Nanobody variants against an Anaerococcus glutaredoxin

The surface that the nanobody covered on its target, a glutaredoxin from Anaerococcus, spanned part of a helix, several strands, a loop and the end of the chain. It combined hydrophobic side chains with glutamates and exposed backbone groups. All structures and binding outcomes described here were predicted by computation, not measured.

Target sequence: MIEIFVSKLCPDCTEIIENYNNDSKNFQGCEIIDITDSMINLKRFLAYRDNFNAFEEKIKTNQVGIPVKITDKKEVEFL

Starting nanobody (VHH) sequence: EVQLLESGGGLVQPGGSLRLSCAASGFTFGNYSMSWVRQAPGKGPEWVSGIKAFTDKTYYARSVKGRFTISRDNSKNTLYLQMNSLRAEDTAVYYCARVLGYMEGGEYKARIEYRGQGTLVTVSS

Folding the sequences together gives this model.
């Protein structure tokens, strides 16, 4: 199960959001979660960001840490 | 079952070109970052090039930048490596790999999740 955290307000997410809208075949098996759409989505993201070592450098440099791919609630890959 | 099958290796003279292919199956190809990794005789593995999931942004080792081009066709589940201006030091078994990308010290790095059996490239006069 793949979760992709984005925001429509984040310029770095624009290409992924456009690719999702234009070619959803490549996103089969993915859930796209805009962290600025709701507090529920934001809390869902922060459960990863606040607790996973992979985000440590993002936090230290005052970055949100999106766009990001989370696989099986475990593996983190910044996009 | 994840399967990766490389092809296109062979014998080529210095300065020549080859195009490697990797047929992927058992996963949704566009969801994953992919890399080419090579292993020369008697050496450890060396990461060559990578392409990111979803955006197809590309990365290259300094030793191949400007000579090699990674690409993929998600409709055919195929990864490619175009190798130009080949040198004797490019001689290696080349592996297609599904990877997890990460940053370490400001550099893009890739952890191999799966790799194929490899295809031999020999660059020799």
């Amino acid at each position: 199960m793949i979760e992709i955290f984005v925001s429509k307000l984040c310029p770095d997410c624009t290409e992924i959001i456009e690719n999702y809208n234009n070619d959803s075949k490549n996103f089969q098996g993915c859930e796209i979660i805009d962290i600025t759409d709701s507090m529920i989505n934001l809390k869902r993201f922060l459960a990863y960001r606040d607790n996973f070592n992979a985000f440590e450098e993002k936090i230290k440099t005052n970055q949100v840490g999106i766009p990001v791919k989370i696989t099986d609630k475990k593996e983190v890959e910044f996009l | 079952e994840v399967q990766l099958l490389e092809s296109g290796g062979g014998l080529v003279q210095p300065g020549g070109s080859l195009r490697l292919s990797c047929a992927a199956s058992g996963f949704t190809f566009g969801n994953y970052s992919m890399s080419w990794v090579r292993q020369a005789p008697g050496k450890g593995p060396e990461w060559v090039s990578g392409i990111k999931a979803f955006t197809d942004k590309t990365y290259y080792a300094r030793s191949v930048k400007g000579r090699f081009t990674i690409s993929r066709d998600n409709s055919k589940n195929t990864l490619y490596l175009q190798m130009n201006s080949l040198r004797a030091e490019d001689t290696a078994v080349y592996y297609c790999a599904r990877v997890l990308g990460y940053m370490e010290g400001g550099e893009y790095k890739a952890r191999i999740e799966y790799r194929g059996q490899g295809t031999l490239v020999t660059v020799s006069s």

Residues were numbered sequentially along each chain, not by an antibody scheme. Each variant carried one substitution and was compared with the template, meaning the best design up to that point, beginning with the starting nanobody.

Carrying S33R in CDR1, the nanobody was predicted to be a far weaker binder than the template. S33 had formed a hydrogen bond with target E77, whereas the arginine variant could not be placed reliably on the target. Arginine can pair with glutamate, but it was probably too long for a space that suited serine.

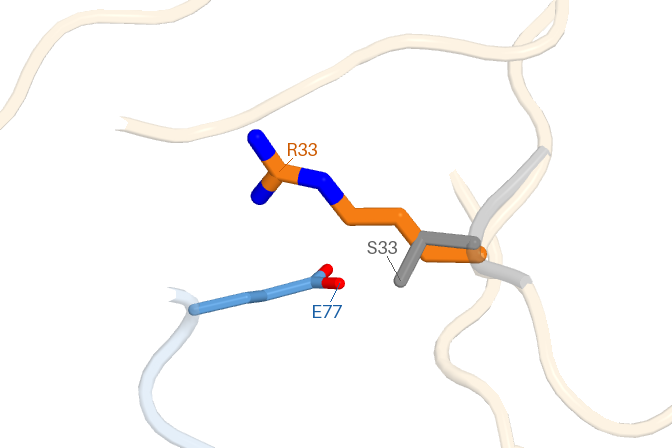
S33R near target E77, with the variant laid onto the earlier design's pose, the old side chain in gray, the new one in orange and target residues in blue. These views use one predicted model apiece and draw its polar contacts as dashes; the text counts only contacts that most of the models share.

The T28P variant, altered in CDR1, was expected to bind about as tightly as the template. Threonine and proline both only grazed target Q28, which suggested that this position contributed little. Elsewhere, binder Y32 settled against target I2 and binder F54 lost its contact with target K69. The substitution was not kept.

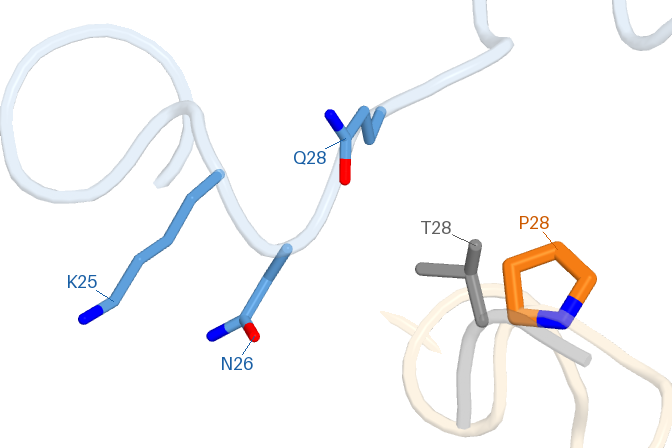
T28P with target K25, N26 and Q28.

Next came A53P in CDR2, which greatly improved predicted binding. Alanine had made no lasting contact with the target, while proline rested against L79, the target's last residue. The neighbouring binder F54 lost its contact with target K69. Proline probably helped by offering more nonpolar surface to the leucine, and its ring may also have held the loop in a suitable shape. This variant became the template.

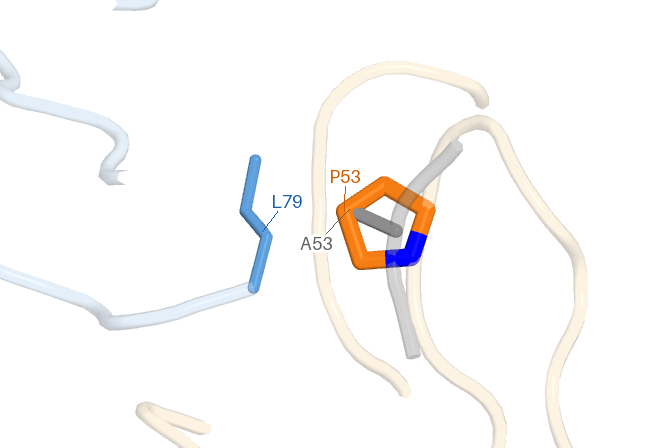
A53P with target L79.

With G101Y introduced in CDR3, the computed affinity fell sharply. The glycine backbone had been hydrogen-bonded to target E77, and tyrosine merely lay against that residue. Binder K52 exchanged its bond to the backbone of target L79 for a salt bridge with E77, and binder M103 reached target N53 and A54. The bulky ring apparently rearranged this part of the interface, and the new contacts did not make up for the lost hydrogen bonds.

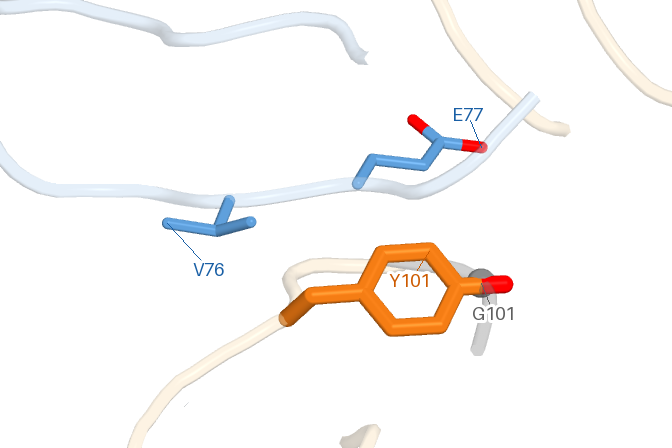
G101Y with target V76 and E77, the old binder laid onto the new pose.

Applied to the template that now held P53, S33R was predicted to be highly detrimental to binding. As before, giving up the serine and its hydrogen bond to target E77 left no dependable model of the complex. The proline in CDR2 evidently did not make arginine acceptable here.

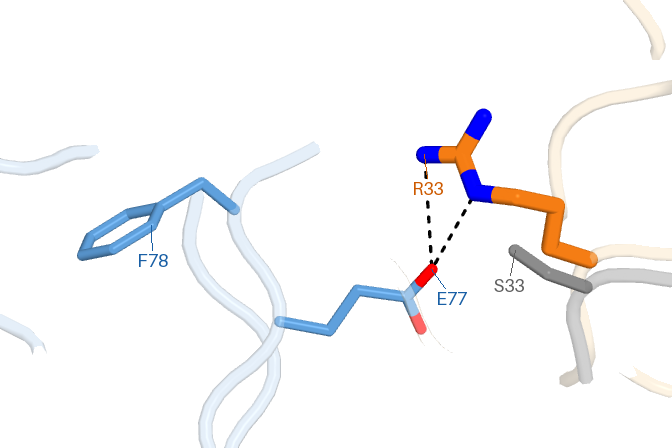
S33R with target E77 and F78.

Carrying N31Y in CDR1, the nanobody was modelled as a much weaker binder than the template. N31 had touched target I2, formed a hydrogen bond with the backbone of target Q28, and bonded through its own backbone to target K69. Tyrosine kept all of these and also pressed against target N26, F27 and C30. The contacts alone did not explain the loss, although the ring may have crowded the target loop.

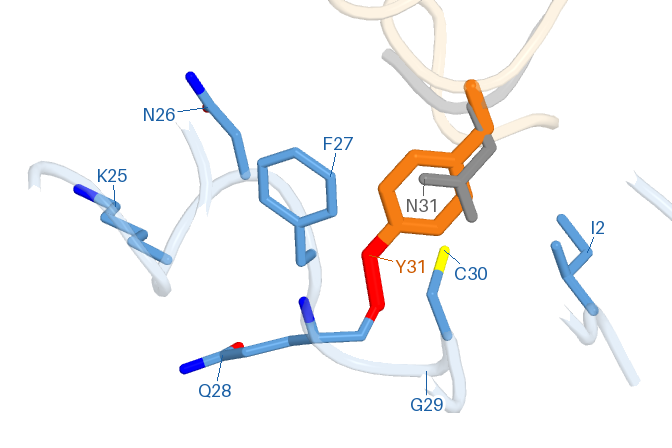
N31Y with target I2 and the stretch from K25 to C30.

The T55S variant, altered in CDR2, was expected to bind more weakly than the template. Threonine had leaned on E15 and I16 of the target helix, and serine, which lacks its methyl group, reached only E15. Binder F54 picked up contact with I16, while binder D56 gained a backbone hydrogen bond to E15 but brought its negative charge close to that glutamate. The missing methyl was a likely cause, perhaps compounded by repulsion.

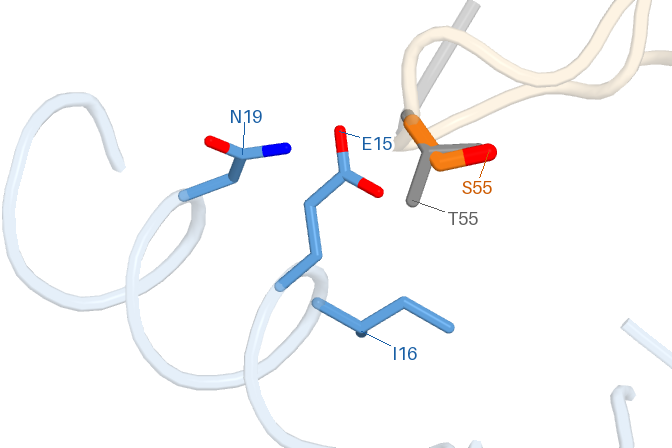
T55S with target E15, I16 and N19.

The next substitution was G30S in CDR1, which improved modelled binding. Glycine had scarcely reached N26 in the target loop. Serine sat against that residue and formed a hydrogen bond with its backbone, and binder framework residue N74 also came into contact with N26. A small hydroxyl side chain seemed well sized to reach the exposed backbone. This variant became the template, carrying both A53P and G30S.

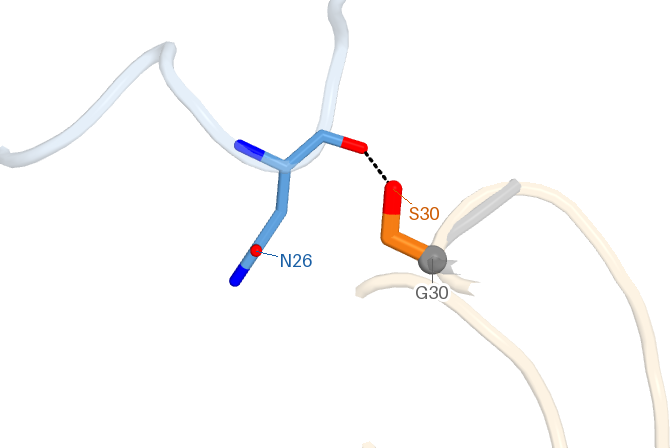
G30S with target N26.

With Y32I introduced in CDR1, the predicted affinity dropped steeply. Tyrosine had only brushed target I2, K69 and T71, and isoleucine brushed K69 alone. Larger changes appeared elsewhere: binder L100 lost its contact with target E77, binder G101 lost its backbone bond to the same residue, and binder K52 switched from the backbone of target L79 to that of F78. The tyrosine may therefore have helped position the other loops.

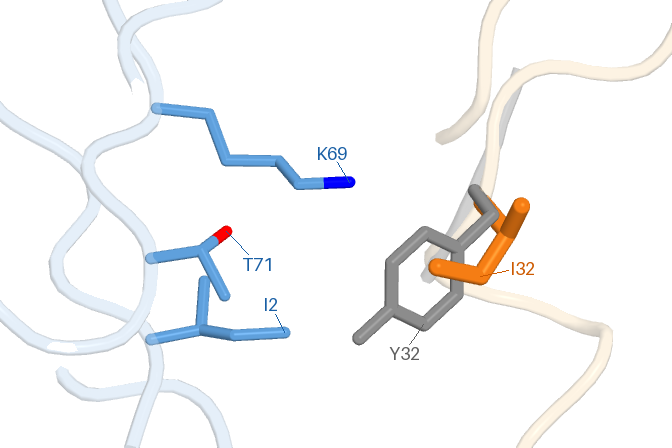
Y32I with target I2, K69 and T71.

Applied to CDR3, G101S was predicted to be roughly neutral for binding. Serine preserved the backbone hydrogen bond to target E77 and also bonded to it through its hydroxyl. Unlike tyrosine, a small side chain seemed to fit here, but the added bond may only have repaid the cost of taking polar groups out of water. The template kept its glycine.

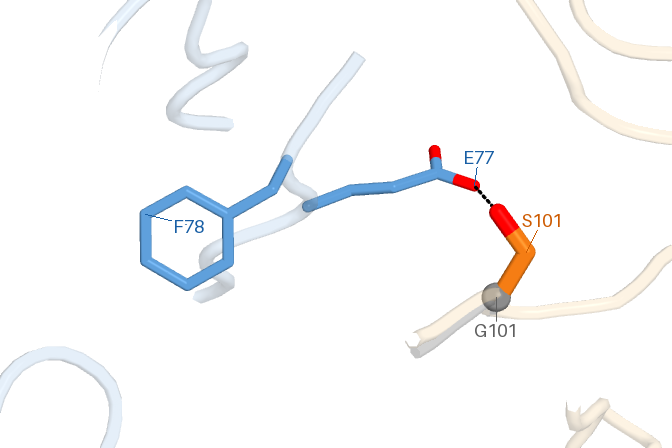
G101S with target E77 and F78.

Carrying N31Y, this time beside S30, the nanobody was predicted to bind far more weakly than the template. Tyrosine retained the asparagine's contact with target I2 and its hydrogen bonds to target Q28 and K69, and it added close contact with Q28 and target C30. On both templates, touching more of the target went with a worse outcome, consistent with a side chain too large for the site.

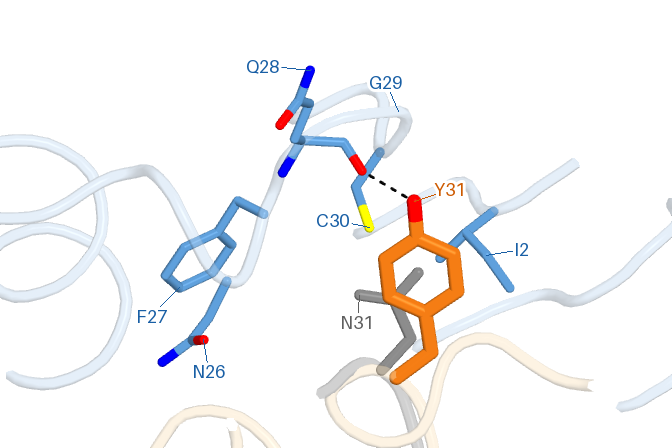
N31Y with target I2 and the stretch from N26 to C30.

The S30R variant was expected to bind less tightly than the template. Arginine still lay against target N26 and formed a hydrogen bond with it, but the serine's bond to the N26 backbone was gone. Binder N74 also lost both its hydrogen bond and its close contact with N26. The long, flexible side chain probably disturbed an arrangement in which CDR1 and the framework shared this target residue.

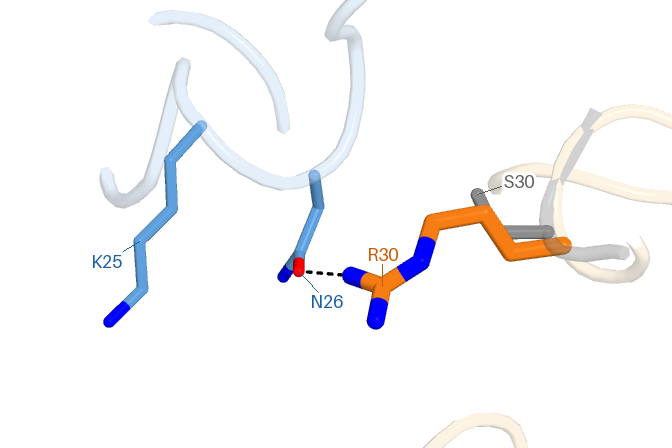
S30R with target K25 and N26.

Then came N31Q, which greatly worsened predicted binding. Glutamine kept the asparagine's interactions with target I2, Q28 and K69, and it also reached target C30 and bonded to the backbone of target N26. Binder S30, however, lost its own bond to that backbone, and binder N74 lost its hold on N26. One extra methylene was apparently enough to displace these interactions, again pointing to a size limit at position 31.

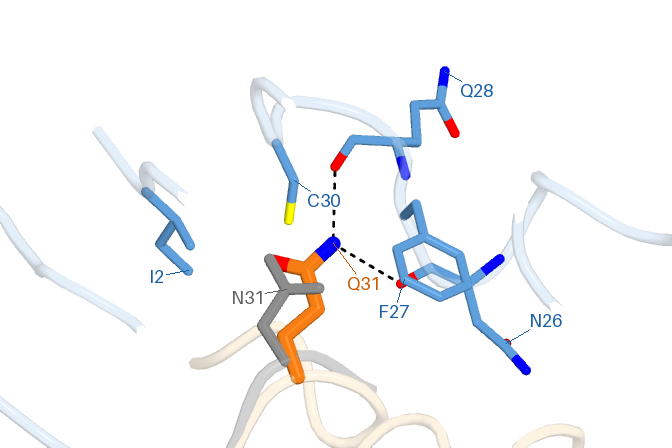
N31Q with target I2, N26, F27, Q28 and C30.

With Y32V introduced, the modelled affinity fell. Of the tyrosine's faint contacts with target I2, K69 and T71, valine retained only the one with K69. Binder E113 no longer sat close to the like-charged target E75, which might explain why the loss was milder than with isoleucine. Neither branched aliphatic side chain appeared able to replace the aromatic ring.

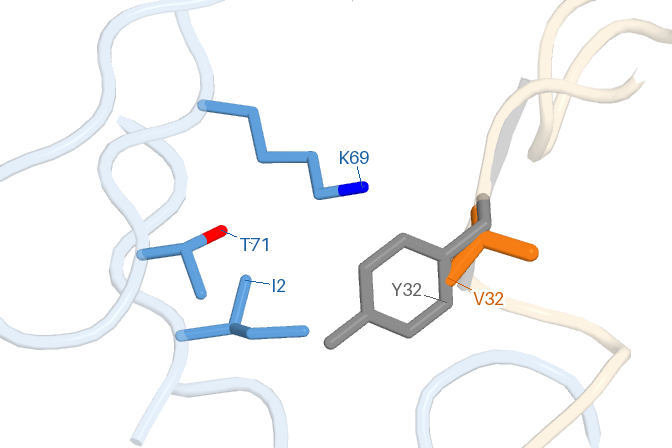
Y32V with target I2, K69 and T71.

Applied to CDR2, F54L was predicted to be severely detrimental to binding. Phenylalanine had nestled among target I4, F27, C30 and L79, with its backbone hydrogen-bonded to target N19. The leucine variant gave no trustworthy bound arrangement, so its contacts could not be compared. Leucine is also hydrophobic, but it probably lacked the reach and flat shape needed to fill this patch.

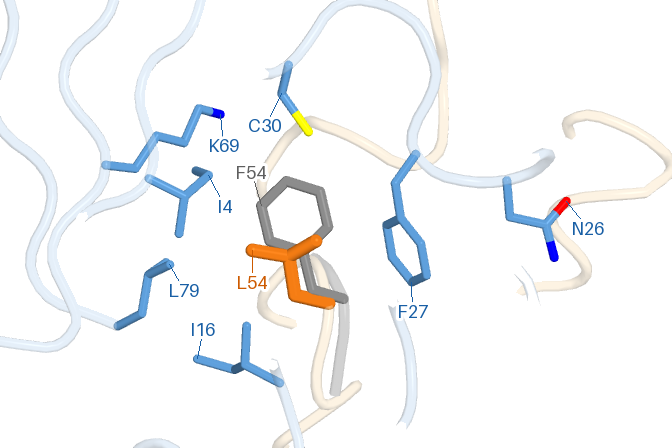
F54L with target I4, I16, N26, F27, C30, K69 and L79.

Carrying T55S, now together with S30, the nanobody was computed to be a weaker binder than the template. Serine again kept contact with target E15 and lost target I16, which binder F54 took up, and binder N74 lost its hydrogen bond to target N26. No new repulsion from binder D56 appeared this time, making the missing methyl the likelier common cause.

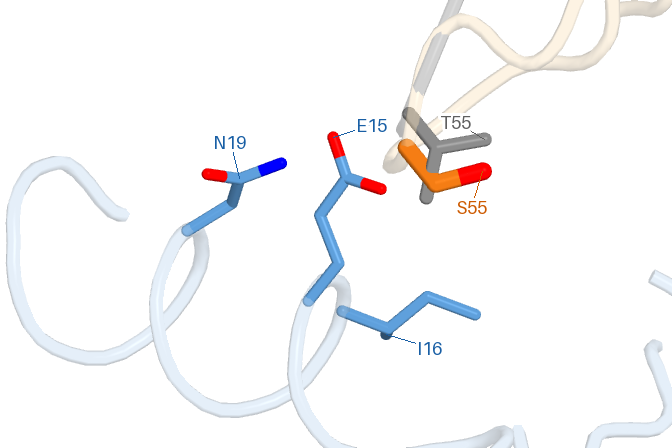
T55S with target E15, I16 and N19.

The L100V variant, altered in CDR3, was expected to bind more tightly than the template. Leucine and valine both lay against E75 and E77 on a target strand, so the contacts did not account for the gain. Valine is shorter and favors an extended backbone, which may have steadied the loop next to binder G101. This variant became the template.

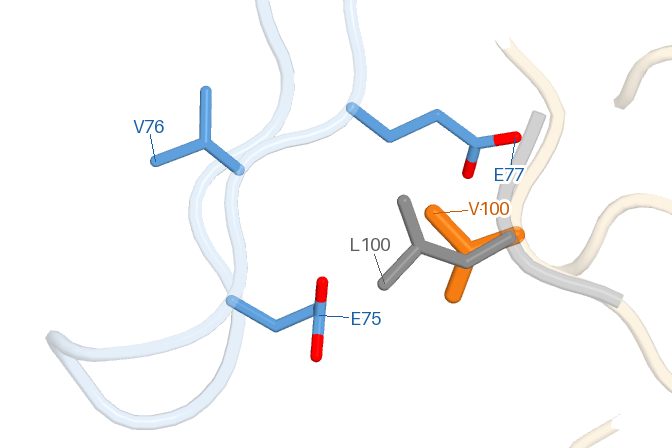
L100V with target E75, V76 and E77.

Next came Y32S, which greatly worsened computed binding. In this template the tyrosine rested against target I2, whereas serine made only a glancing contact with target K69. Together with isoleucine and valine, this result suggested that the position needed the size and shape of the ring. The template stayed unchanged.

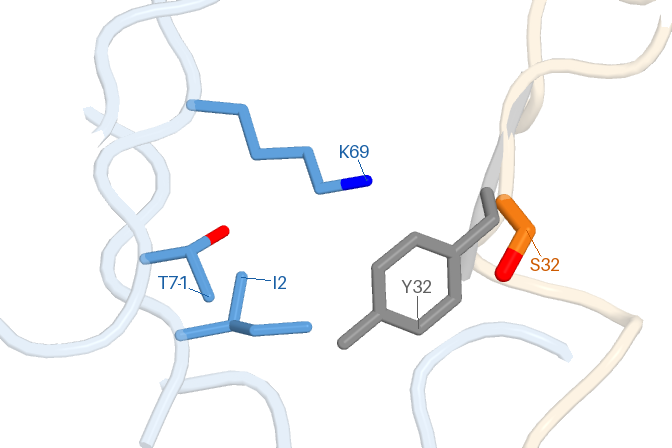
Y32S with target I2, K69 and T71.

The best design overall carried G30S, A53P and L100V. It was predicted to bind far better than the starting nanobody, and its interface was modelled with confidence.

Final sequence: EVQLLESGGGLVQPGGSLRLSCAASGFTFSNYSMSWVRQAPGKGPEWVSGIKPFTDKTYYARSVKGRFTISRDNSKNTLYLQMNSLRAEDTAVYYCARVVGYMEGGEYKARIEYRGQGTLVTVSS

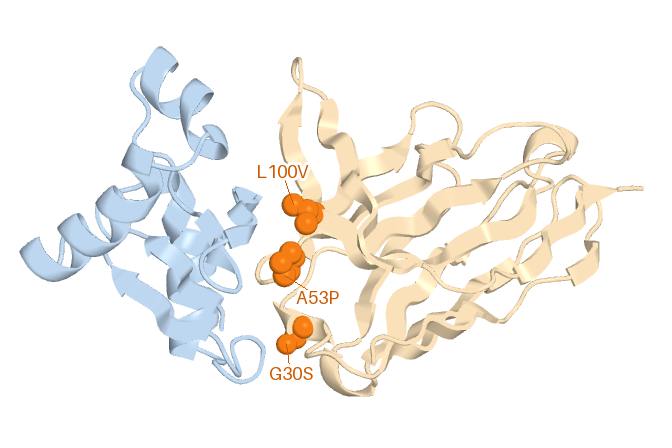
The whole final complex, with the target in pale blue, the binder in pale orange and the side chains that differ from the start as orange spheres.

Against this target, the predictions favored a CDR2 with aromatic F54 on the hydrophobic patch of target I4, F27, C30 and L79, and with the methyl-bearing T55 against the helix. They also favored proline at binder position 53, possibly for loop shape, since its contact with L79 did not persist in the final model. In CDR1 they favored short polar side chains, with S30 and N31 bonding to the backbone of the target loop and S33 to target E77, and they favored keeping the ring of Y32. In CDR3 they favored compact V100 over target E75 and E77, followed by glycine or serine to preserve the backbone bond to E77. Binder K52 on the L79 backbone, binder N74 on target N26 and the salt bridge from binder R111 to E75 also belonged to the interface but were never varied.

The predictions argued against longer or bulkier side chains at binder positions 30, 31 and 33, against a large ring at 101, and against trimming Y32, F54 or T55. They favored side chains that fitted while leaving nearby hydrogen bonds intact over those that simply touched more of the target.